Target, a YbgC/FadM family acyl-CoA thioesterase from Flammeovirgaceae: MEYRTSTTNIKVRSYHIDSYQHVNNMRYMEFLEEARWTHFEGNKTLETVAKSGVGFVIANYNIDYLYPASMDQTLEIKTSLAKMGKKSVVFKQEIFIKENQKQALSATVTLVSFDIKTQLPAEITEEMRAEIIK

Starting minibinder: GRDYPLSVNMRIVYNPDGVLFEITARARGKTYRMVLKDDRIDFYDPDGNLVSSRPVPPELLKKGNSAFYYREDSLFVSLVRALQ

Predicted structure:
């Protein structure tokens, strides 16, 4: 199954930079999260999930840090679903540096669904599934 | 500079009796592990030896719904600094 890819642009600022003049590796996780939020701004996913009583939490990251980014560069974050299970969603995310076309990062991120009240695993409802794949 | 490529896996297991964070990082052919369990953070060197064991900072323990409020970036920063 082929899922759409969204692009999120983030400008690297001085407060992202460590003592080696490169983006701190932890900042990339924040960028990936922002891109996942942005991926769903064009449909009703966030609204549907908020009403469902079902939450999502990260169960797994796989991240390859491939090339450092520097201040004033623009990061293009490509985000797509990789797969959906009954109680999980897997994203594929890649970061490219616009100015030199180097790939800074490749990641696979797995979220699992749970009932907010019981905090036990819960299935993704058909309503949520229909919005997530859009 | 820092090592590139650096590969990191973070696995988070949600159990009735607590949350397990396992972070594995690989650079220059060496693998490092950090494990958070039972109010402890354990660091392992590439040979699998436990080289540090520290109590979990109280702020991590006080985050309410721990699944949403554990900051993987805080645990990840600890591991990345051990690699550098």
């Amino acid at each position: 199954m082929e899922y759409r890819t969204s692009t999120t642009n983030i400008k690297v600022r001085s407060y992202h930079i460590d003592s080696y003049q490169h983006v701190n590796n932890m900042r990339y996780m924040e960028f990936l999260e922002e891109a996942r939020w942005t991926h769903f701004e064009g449909n009703k996913t966030l609204e549907t999930v908020a009403k469902s009583g079902v939450g999502f939490v990260i169960a797994n990251y796989n991240i390859d840090y491939l090339y450092p980014a520097s201040m004033d560069q623009t990061l293009e974050i490509k985000t797509s679903l990789a797969k959906m299970g009954k109680k999980s969603v897997v994203f594929k995310q890649e970061i490219f540096i616009k100015e030199n076309q180097k790939q800074a990062l490749s990641a696979t991120v797995t979220l699992v669904s749970f009932d907010i009240k019981t905090q036990l695993p819960a299935e993704i409802t058909e309503e949520m599934r229909a919005e997530i794949i859009k | 500079g820092r090592d590139y490529p650096l590969s990191v896996n973070m696995r988070i297991v949600y159990n009735p009796d607590g949350v397990l964070f396992e972070i594995t990082a690989r650079a220059r052919g060496k693998t490092y592990r950090m494990v958070l369990k039972d109010d402890r953070i354990d660091f392992y060197d590439p040979d699998g030896n436990l080289v540090s064991s520290r109590p979990v900072p109280p702020e991590l323990l006080k985050k309410g719904n721990s699944a949403f409020y554990y900051r993987e970036d805080s645990l990840f920063v600890s591991l990345v600094r051990a690699l550098q």

All structures here are computer models, and every effect on binding is predicted from them rather than measured.

## Round 1: Position 66

Binder S66, in the helix, has no steady contact with the target. What does S66→N do?

Prediction: The mutation is tolerated, with no real gain. The longer asparagine finds no partner either, which probably explains the lack of change. The starting design remains the reference, the best design so far, on which the next mutation is made.

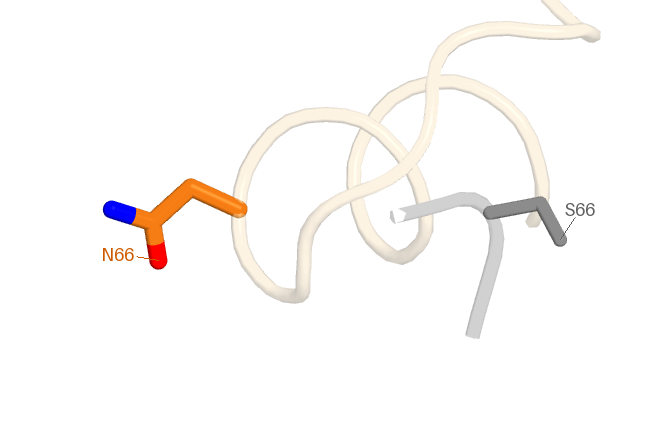
S66→N, with the old binder laid onto the new pose, the old side chain gray and the new one orange; target residues, blue in close-ups, are too distant to be drawn here. The close-ups each come from a single predicted structure, whose polar contacts are dashed; the text follows the consensus of the predictions, so the two can differ.

## Round 2: Position 9

On the binder's first strand, N9 hydrogen-bonds to target N60, N62 and the backbone of Y61. How does N9→D fare?

Prediction: It is damaging, and the reference stands. D9 keeps only the bond to target N60, while binder R2 comes away from target Y20. Unlike asparagine, charged aspartate cannot donate a side-chain hydrogen bond, which may be why the link to the target backbone disappears.

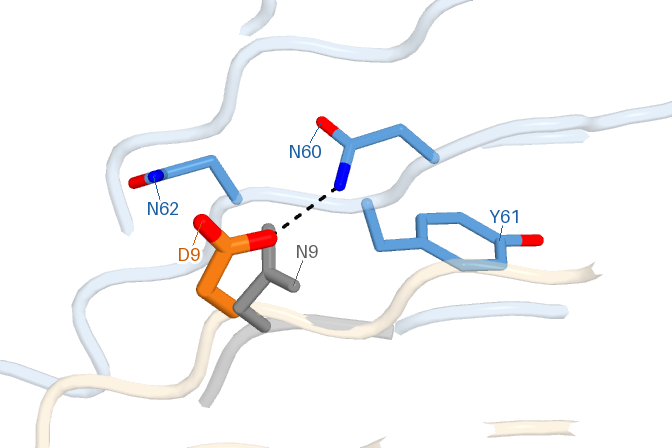
N9→D beside target N60, Y61 and N62.

## Round 3: Positions 5 and 6

Binder loop residue P5 grazes target Y65 and L66. Next to it, L6 on the first strand pairs backbones with target Y65 and rests against it. What follows from P5→R/L6→I?

Prediction: The pair is advantageous and enters the reference. R5 lies against target L66, and I6 keeps leucine's contacts. The pose shifts: binder R2 leaves target Y20, but binder K63 now meets target V57 and F114 and hydrogen-bonds to the Q119 backbone. This new anchor may explain the gain, though neither mutation can be credited alone.

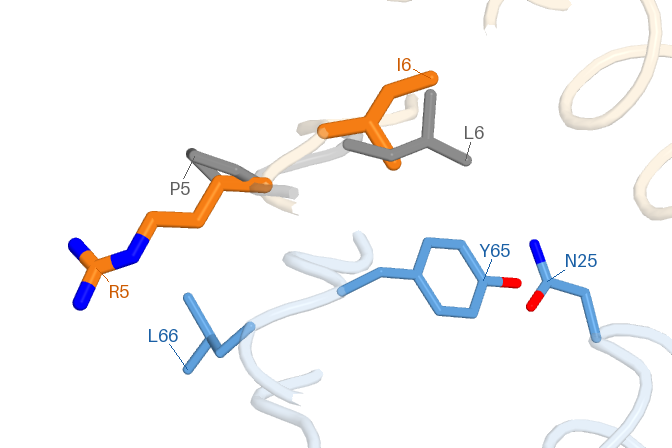
P5→R/L6→I with target N25, Y65 and L66.

## Round 4: Positions 9, 35 and 67

Binder N9 retains its hydrogen bonds and also leans on target N62. Binder V35, on the third strand, has no steady target contact, and helix residue A67 brushes target M26. What is the effect of N9→D/V35→I/A67→P?

Prediction: This combination is damaging and is dropped. D9 bonds to target N60 and N62 but not the Y61 backbone, and neither I35 nor P67 engages the target. In a shifted pose, binder K63 leaves target V57 and F114. Both the missing backbone bond and a proline in the helix could contribute.

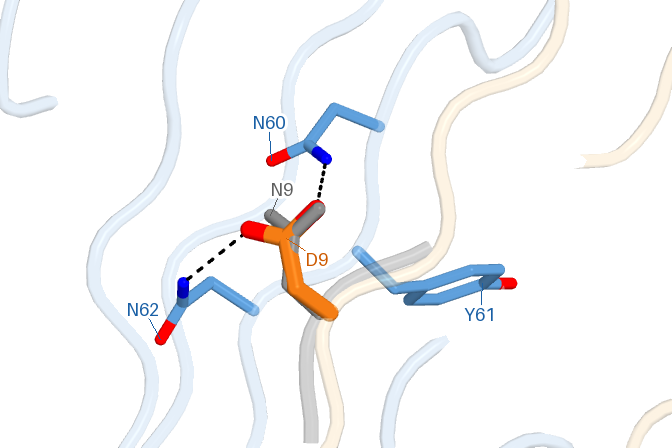
N9→D near target N60, Y61 and N62.

## Round 5: Positions 23, 66 and 78

Binder I23, on the second strand, and S78, in the helix, lack steady target contacts, while S66 now just reaches target E33. How does I23→L/S66→N/S78→N compare with the reference?

Prediction: It is advantageous, and all three mutations are carried forward. N66 hydrogen-bonds to target E33, while L23 and N78 stay off the interface. Binder R5 gains a salt bridge to target D64, and binder V77 packs against target Y65 as I6 ceases to. Asparagine, neutral in round 1, may now have a partner because the pose has moved, but its share of the gain is not isolated.

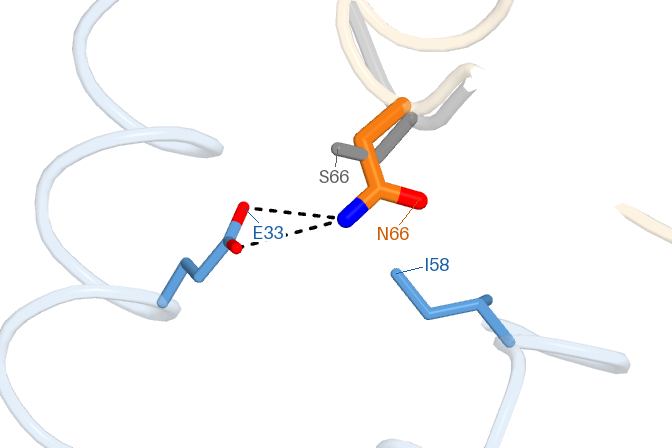
S66→N with target E33 and I58.

## Round 6: Positions 64, 70 and 74

Binder loop residue G64 skims target V57. In the helix, Y70 sits against target M26, M29, E30, I58 and Y61 and hydrogen-bonds to E33 and Y61. Binder S74 bonds to target N24 and touches N25 and M26. What happens with G64→F/Y70→G/S74→N?

Prediction: The set is strongly damaging, so the reference holds. F64 and G70 have no steady target contact, N74 only grazes target E33, and the pose moves. Removing the large tyrosine ring is a likely cause, especially as glycine also tends to destabilize helices, but the other mutations may add to the loss.

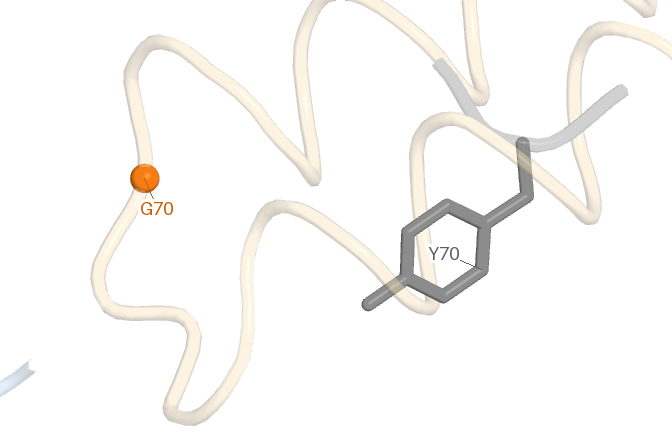
Y70→G, with the old binder laid onto the new pose and no target residue near enough to draw.

## Round 7: Positions 6, 64 and 77

Binder I6 pairs backbones with target Y65, G64 lightly touches target V57, and helix residue V77 rests on target N25 and Y65. What comes of I6→Y/G64→Y/V77→T?

Prediction: These mutations are very damaging and are discarded. Y6 keeps the backbone bond, packs against target N25 and Y65 and hydrogen-bonds to N25, but Y64 and T77 find no partner. The binder shifts, and R5 and S7 lose their bonds to target D64. The bulky Y6 may be crowding into the place V77 held, so a residue can gain contacts while the design suffers.

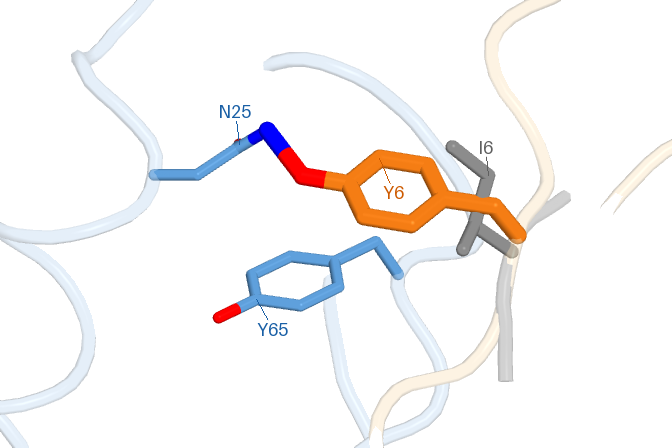
I6→Y beside target N25 and Y65.

## Round 8: Positions 4 and 66

Binder loop residue Y4 lies across target Y65, L66, Y67 and P68, and binder N66 bonds to target E33. Where does Y4→R/N66→F lead?

Prediction: Together they are severely damaging, and neither is kept. R4 scarcely reaches target Y65, F66 makes no steady contact, and the pose changes. Arginine probably covers this largely nonpolar patch less well than a ring does, and phenylalanine has no side-chain donor for target E33. The two costs cannot be separated.

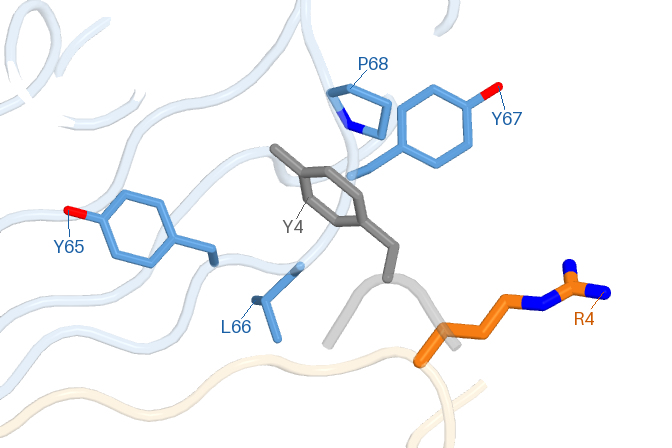
Y4→R with target Y65, L66, Y67 and P68.

## Round 9: Position 81

R81, in the binder's helix, makes only glancing contact with target N25 and Y65. What does R81→S change?

Prediction: The mutation is strongly damaging, and R81 stays. Serine has no steady target contact, and binder Y4 loses its hold on target Y65, L66 and Y67. Arginine's own contacts do not explain so large an effect; it may help position the Y4 loop.

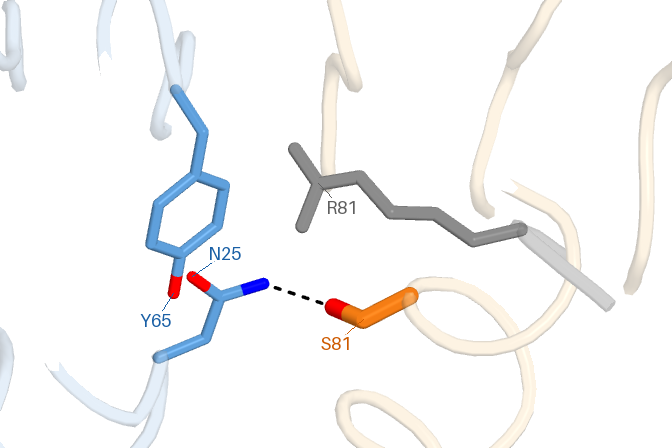
R81→S near target N25 and Y65.

## Round 10: Position 6

Binder I6 holds target Y65 through a backbone hydrogen bond. How does the design respond to I6→V?

Prediction: Valine is highly damaging and is not adopted. The backbone bond survives and the helix gains packing against target M26 and M29, yet binder K63 loses target V57, F114 and Q119. Nothing in the local contacts accounts for this, though the smaller side chain might alter how the binder packs internally.

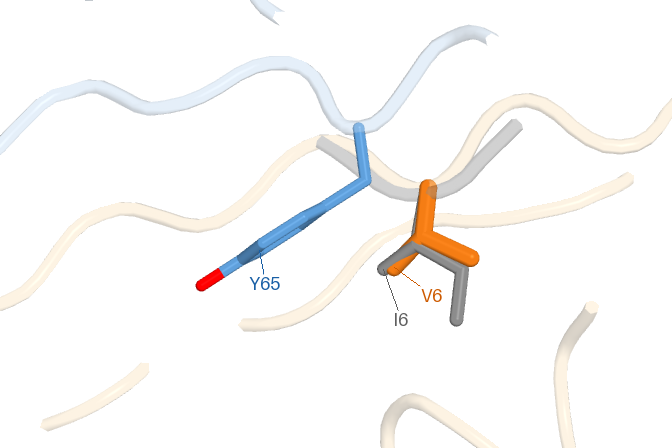
I6→V beside target Y65.

## Round 11: Positions 5 and 13

Binder R5 forms a salt bridge with target D64 and leans on L66. Binder V13, on the first strand, has no steady target contact. What results from R5→P/V13→D?

Prediction: The pair is very damaging, leaving the reference as it is. P5 merely brushes target Y65 and L66, D13 gains no partner, and binder K63 detaches as the pose shifts. Restoring proline may undo the gain of round 3, and aspartate is also generally a poor fit for strands.

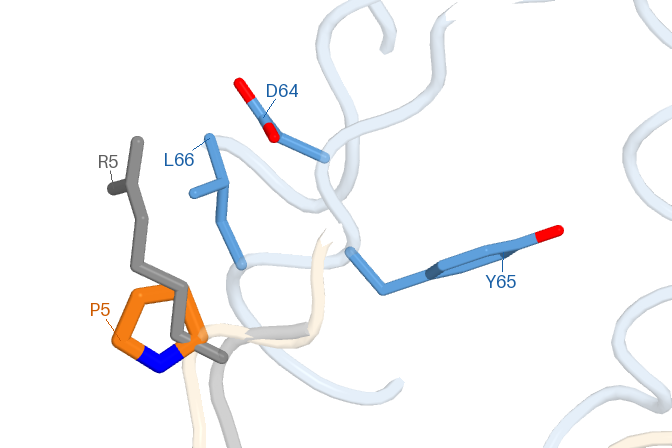
R5→P with target D64, Y65 and L66.

## Round 12: Positions 5 and 12

Binder R5 contacts target D64 and L66, while I12, on the first strand, pairs backbones with target A59. How does R5→N/I12→V turn out?

Prediction: It is strongly damaging and is set aside. V12 keeps the backbone bond and adds packing against target A59, but N5 only skims target Y65 and L66. In the altered pose, binder K63 loses its packing and N66 its bond to target E33. Asparagine may lack the reach needed at position 5, although V12 could share the blame.

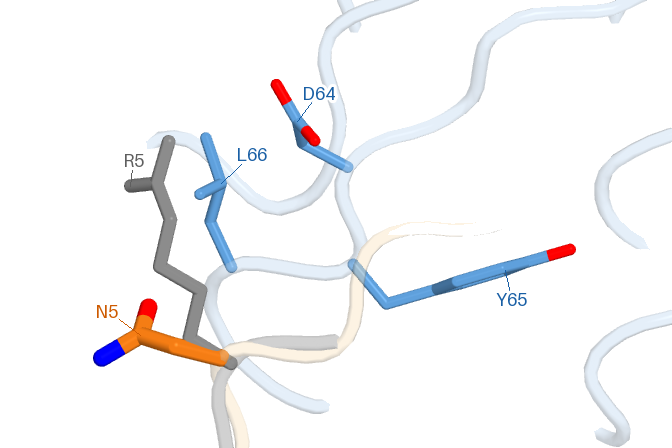
R5→N near target D64, Y65 and L66.

## Round 13: Position 12

The only steady link from binder I12 to the target is its backbone bond with A59. What does I12→T do?

Prediction: Threonine is severely damaging, so isoleucine remains. The backbone bond persists, but binder Y4 comes off target Y65, L66 and Y67, and new packing elsewhere does not compensate. The contacts at position 12 offer no explanation; a smaller, more polar side chain may disturb how the strand sits within the binder.

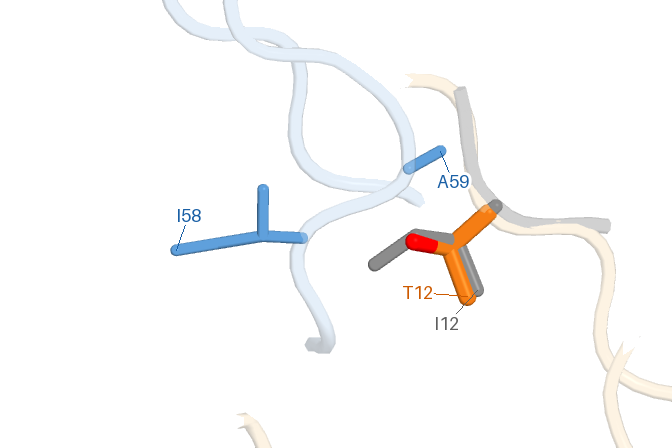
I12→T beside target I58 and A59.

## Round 14: Position 7

Binder S7, on the first strand, hydrogen-bonds to target D64. What is the effect of S7→K?

Prediction: Lysine is tolerated but brings no advantage, and the reference keeps serine. K7 rests against target D64 without the hydrogen bond. Binder R5 loses its salt bridge, and V77 leaves target Y65. The polar bonds to target D64 therefore seem dispensable, perhaps because water can replace them.

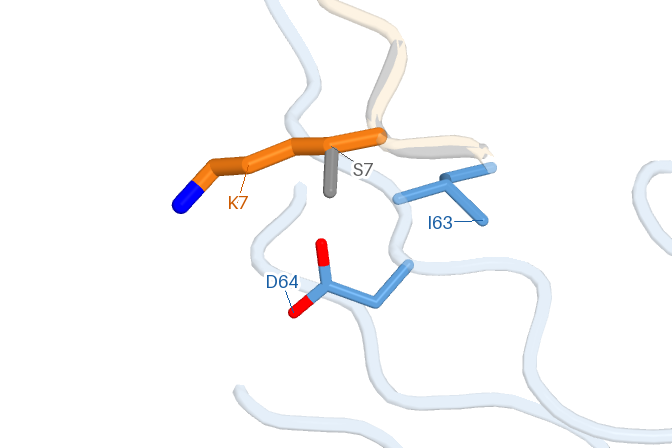
S7→K with target I63 and D64.

## Round 15: Position 11

Binder R11, also on the first strand, lightly touches target A59 and N60. How does R11→K fare?

Prediction: Although it preserves the charge, the swap is highly damaging and is rejected. K11 grazes the same residues, while binder Y4 loses target Y65, L66 and Y67. The modelled contacts do not reveal how this change reaches the loop.

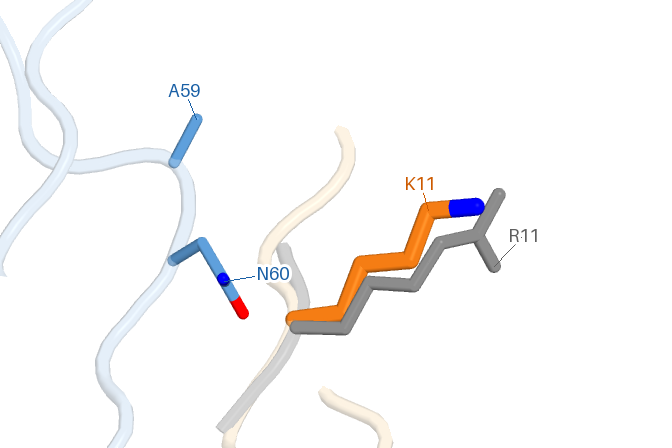
R11→K near target A59 and N60.

## Round 16: Position 63

Binder loop residue K63 lies against target V57 and F114 and hydrogen-bonds to the Q119 backbone. What follows from K63→A?

Prediction: Alanine is very damaging, and K63 is retained. A63 makes none of these contacts, the pose shifts, and binder Y4 loses packing too. A new salt bridge from binder R81 to target D18 does not make up for this. Lysine probably suits the site because its hydrocarbon stem covers nonpolar side chains while its amino group reaches a backbone carbonyl.

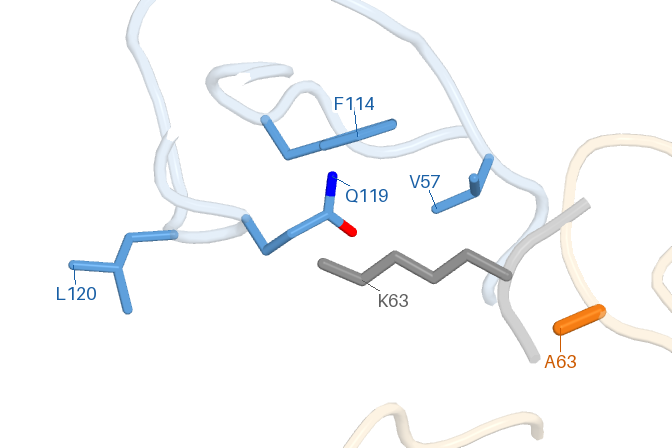
K63→A with target V57, F114, Q119 and L120.

## Round 17: Position 73

In the binder's helix, D73 touches target M29 and hydrogen-bonds to Y65. What happens with D73→H?

Prediction: Histidine is advantageous and joins the reference. It keeps both contacts and also packs against target Y65. A ring that can hydrogen-bond plausibly suits methionine and tyrosine neighbors better than a carboxylate does. The gain comes even though the binder loses the R5 salt bridge, V77's contact with target Y65 and N9's bond to the target Y61 backbone.

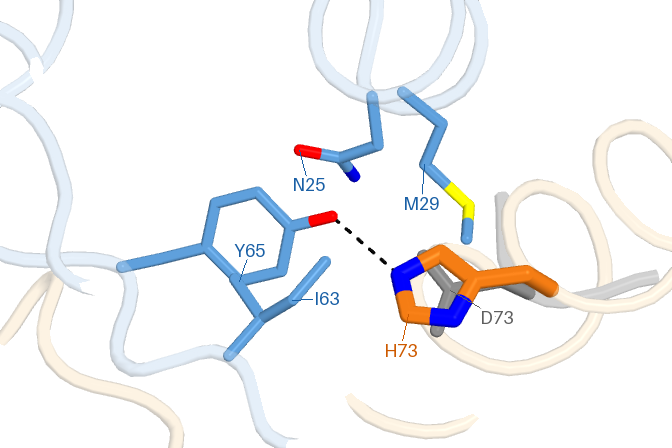
D73→H among target N25, M29, I63 and Y65.

## Round 18: Positions 9 and 51

Binder N9 now hydrogen-bonds to target N60 and N62 and leans on N62. Binder V51, on the fifth strand, has no steady target contact. What comes of N9→D/V51→L?

Prediction: The pair is tolerated, without displacing the reference. D9 keeps both hydrogen bonds, and L51 stays off the interface. Binder M10 gains a bond to target N60, and Y70 engages target Y61. Aspartate may cost less than in rounds 2 and 4 because the bond to the target Y61 backbone is already absent, though L51 could also play a part.

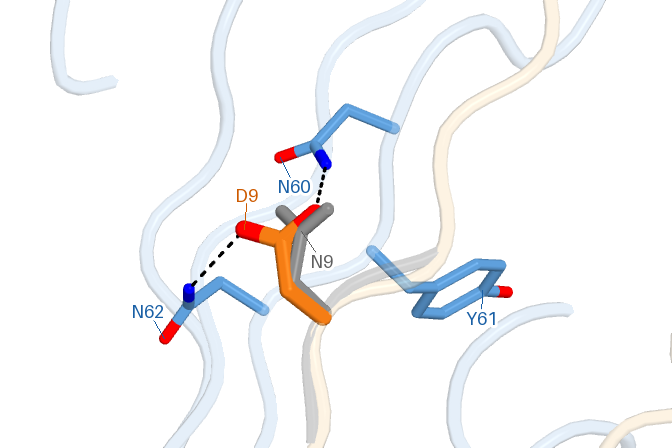
N9→D alongside target N60, Y61 and N62.

## What this target wants

The best design is the reference from round 17, carrying P5→R/L6→I/I23→L/S66→N/D73→H/S78→N. Together these mutations are predicted to be strongly advantageous over the start, and the interface is modelled with confidence.

Final sequence: GRDYRISVNMRIVYNPDGVLFELTARARGKTYRMVLKDDRIDFYDPDGNLVSSRPVPPELLKKGNNAFYYREHSLFVNLVRALQ

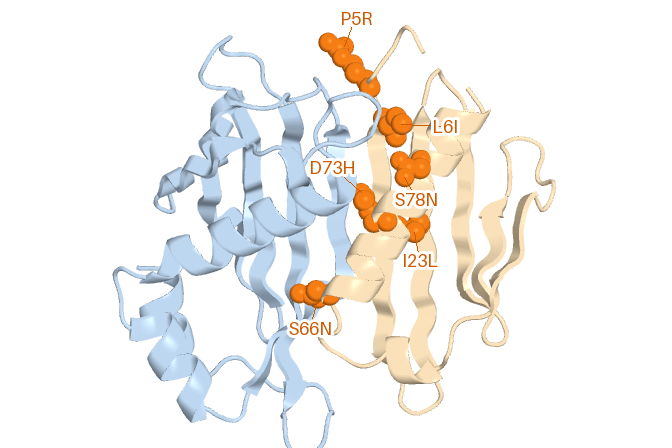
The final complex, with the target pale blue, the binder pale orange and the side chains that differ from the start as orange spheres.

The predictions favor a binder strand that pairs with the target's strand, with binder positions 6, 8, 10 and 12 making backbone bonds to target Y65, I63, Y61 and A59. Side chains still matter here, and isoleucine does best at 6 and 12 among the designs tried. Two anchors flank the pairing: an aromatic ring at binder position 4 over target Y65 to P68, and a long lysine at 63 against target V57, F114 and Q119. One or both lose contacts in every strongly damaging round. Binder R5 adds packing against target L66, while its salt bridge appears optional.

On the binder's helix, the models favor a hydrogen-bond donor at 66 for target E33, rings that can hydrogen-bond at 70 and 73 around target M29, a small polar residue at 74 by target N24, and a nonpolar one at 77 against target N25.

The predictions argue against shrinking the anchors or binder Y70, and against aspartate at 9 where asparagine bonds to the target backbone. They also favor keeping binder R11 and R81: both hardly touch the target, yet the replacement tried for each is predicted to weaken binding sharply.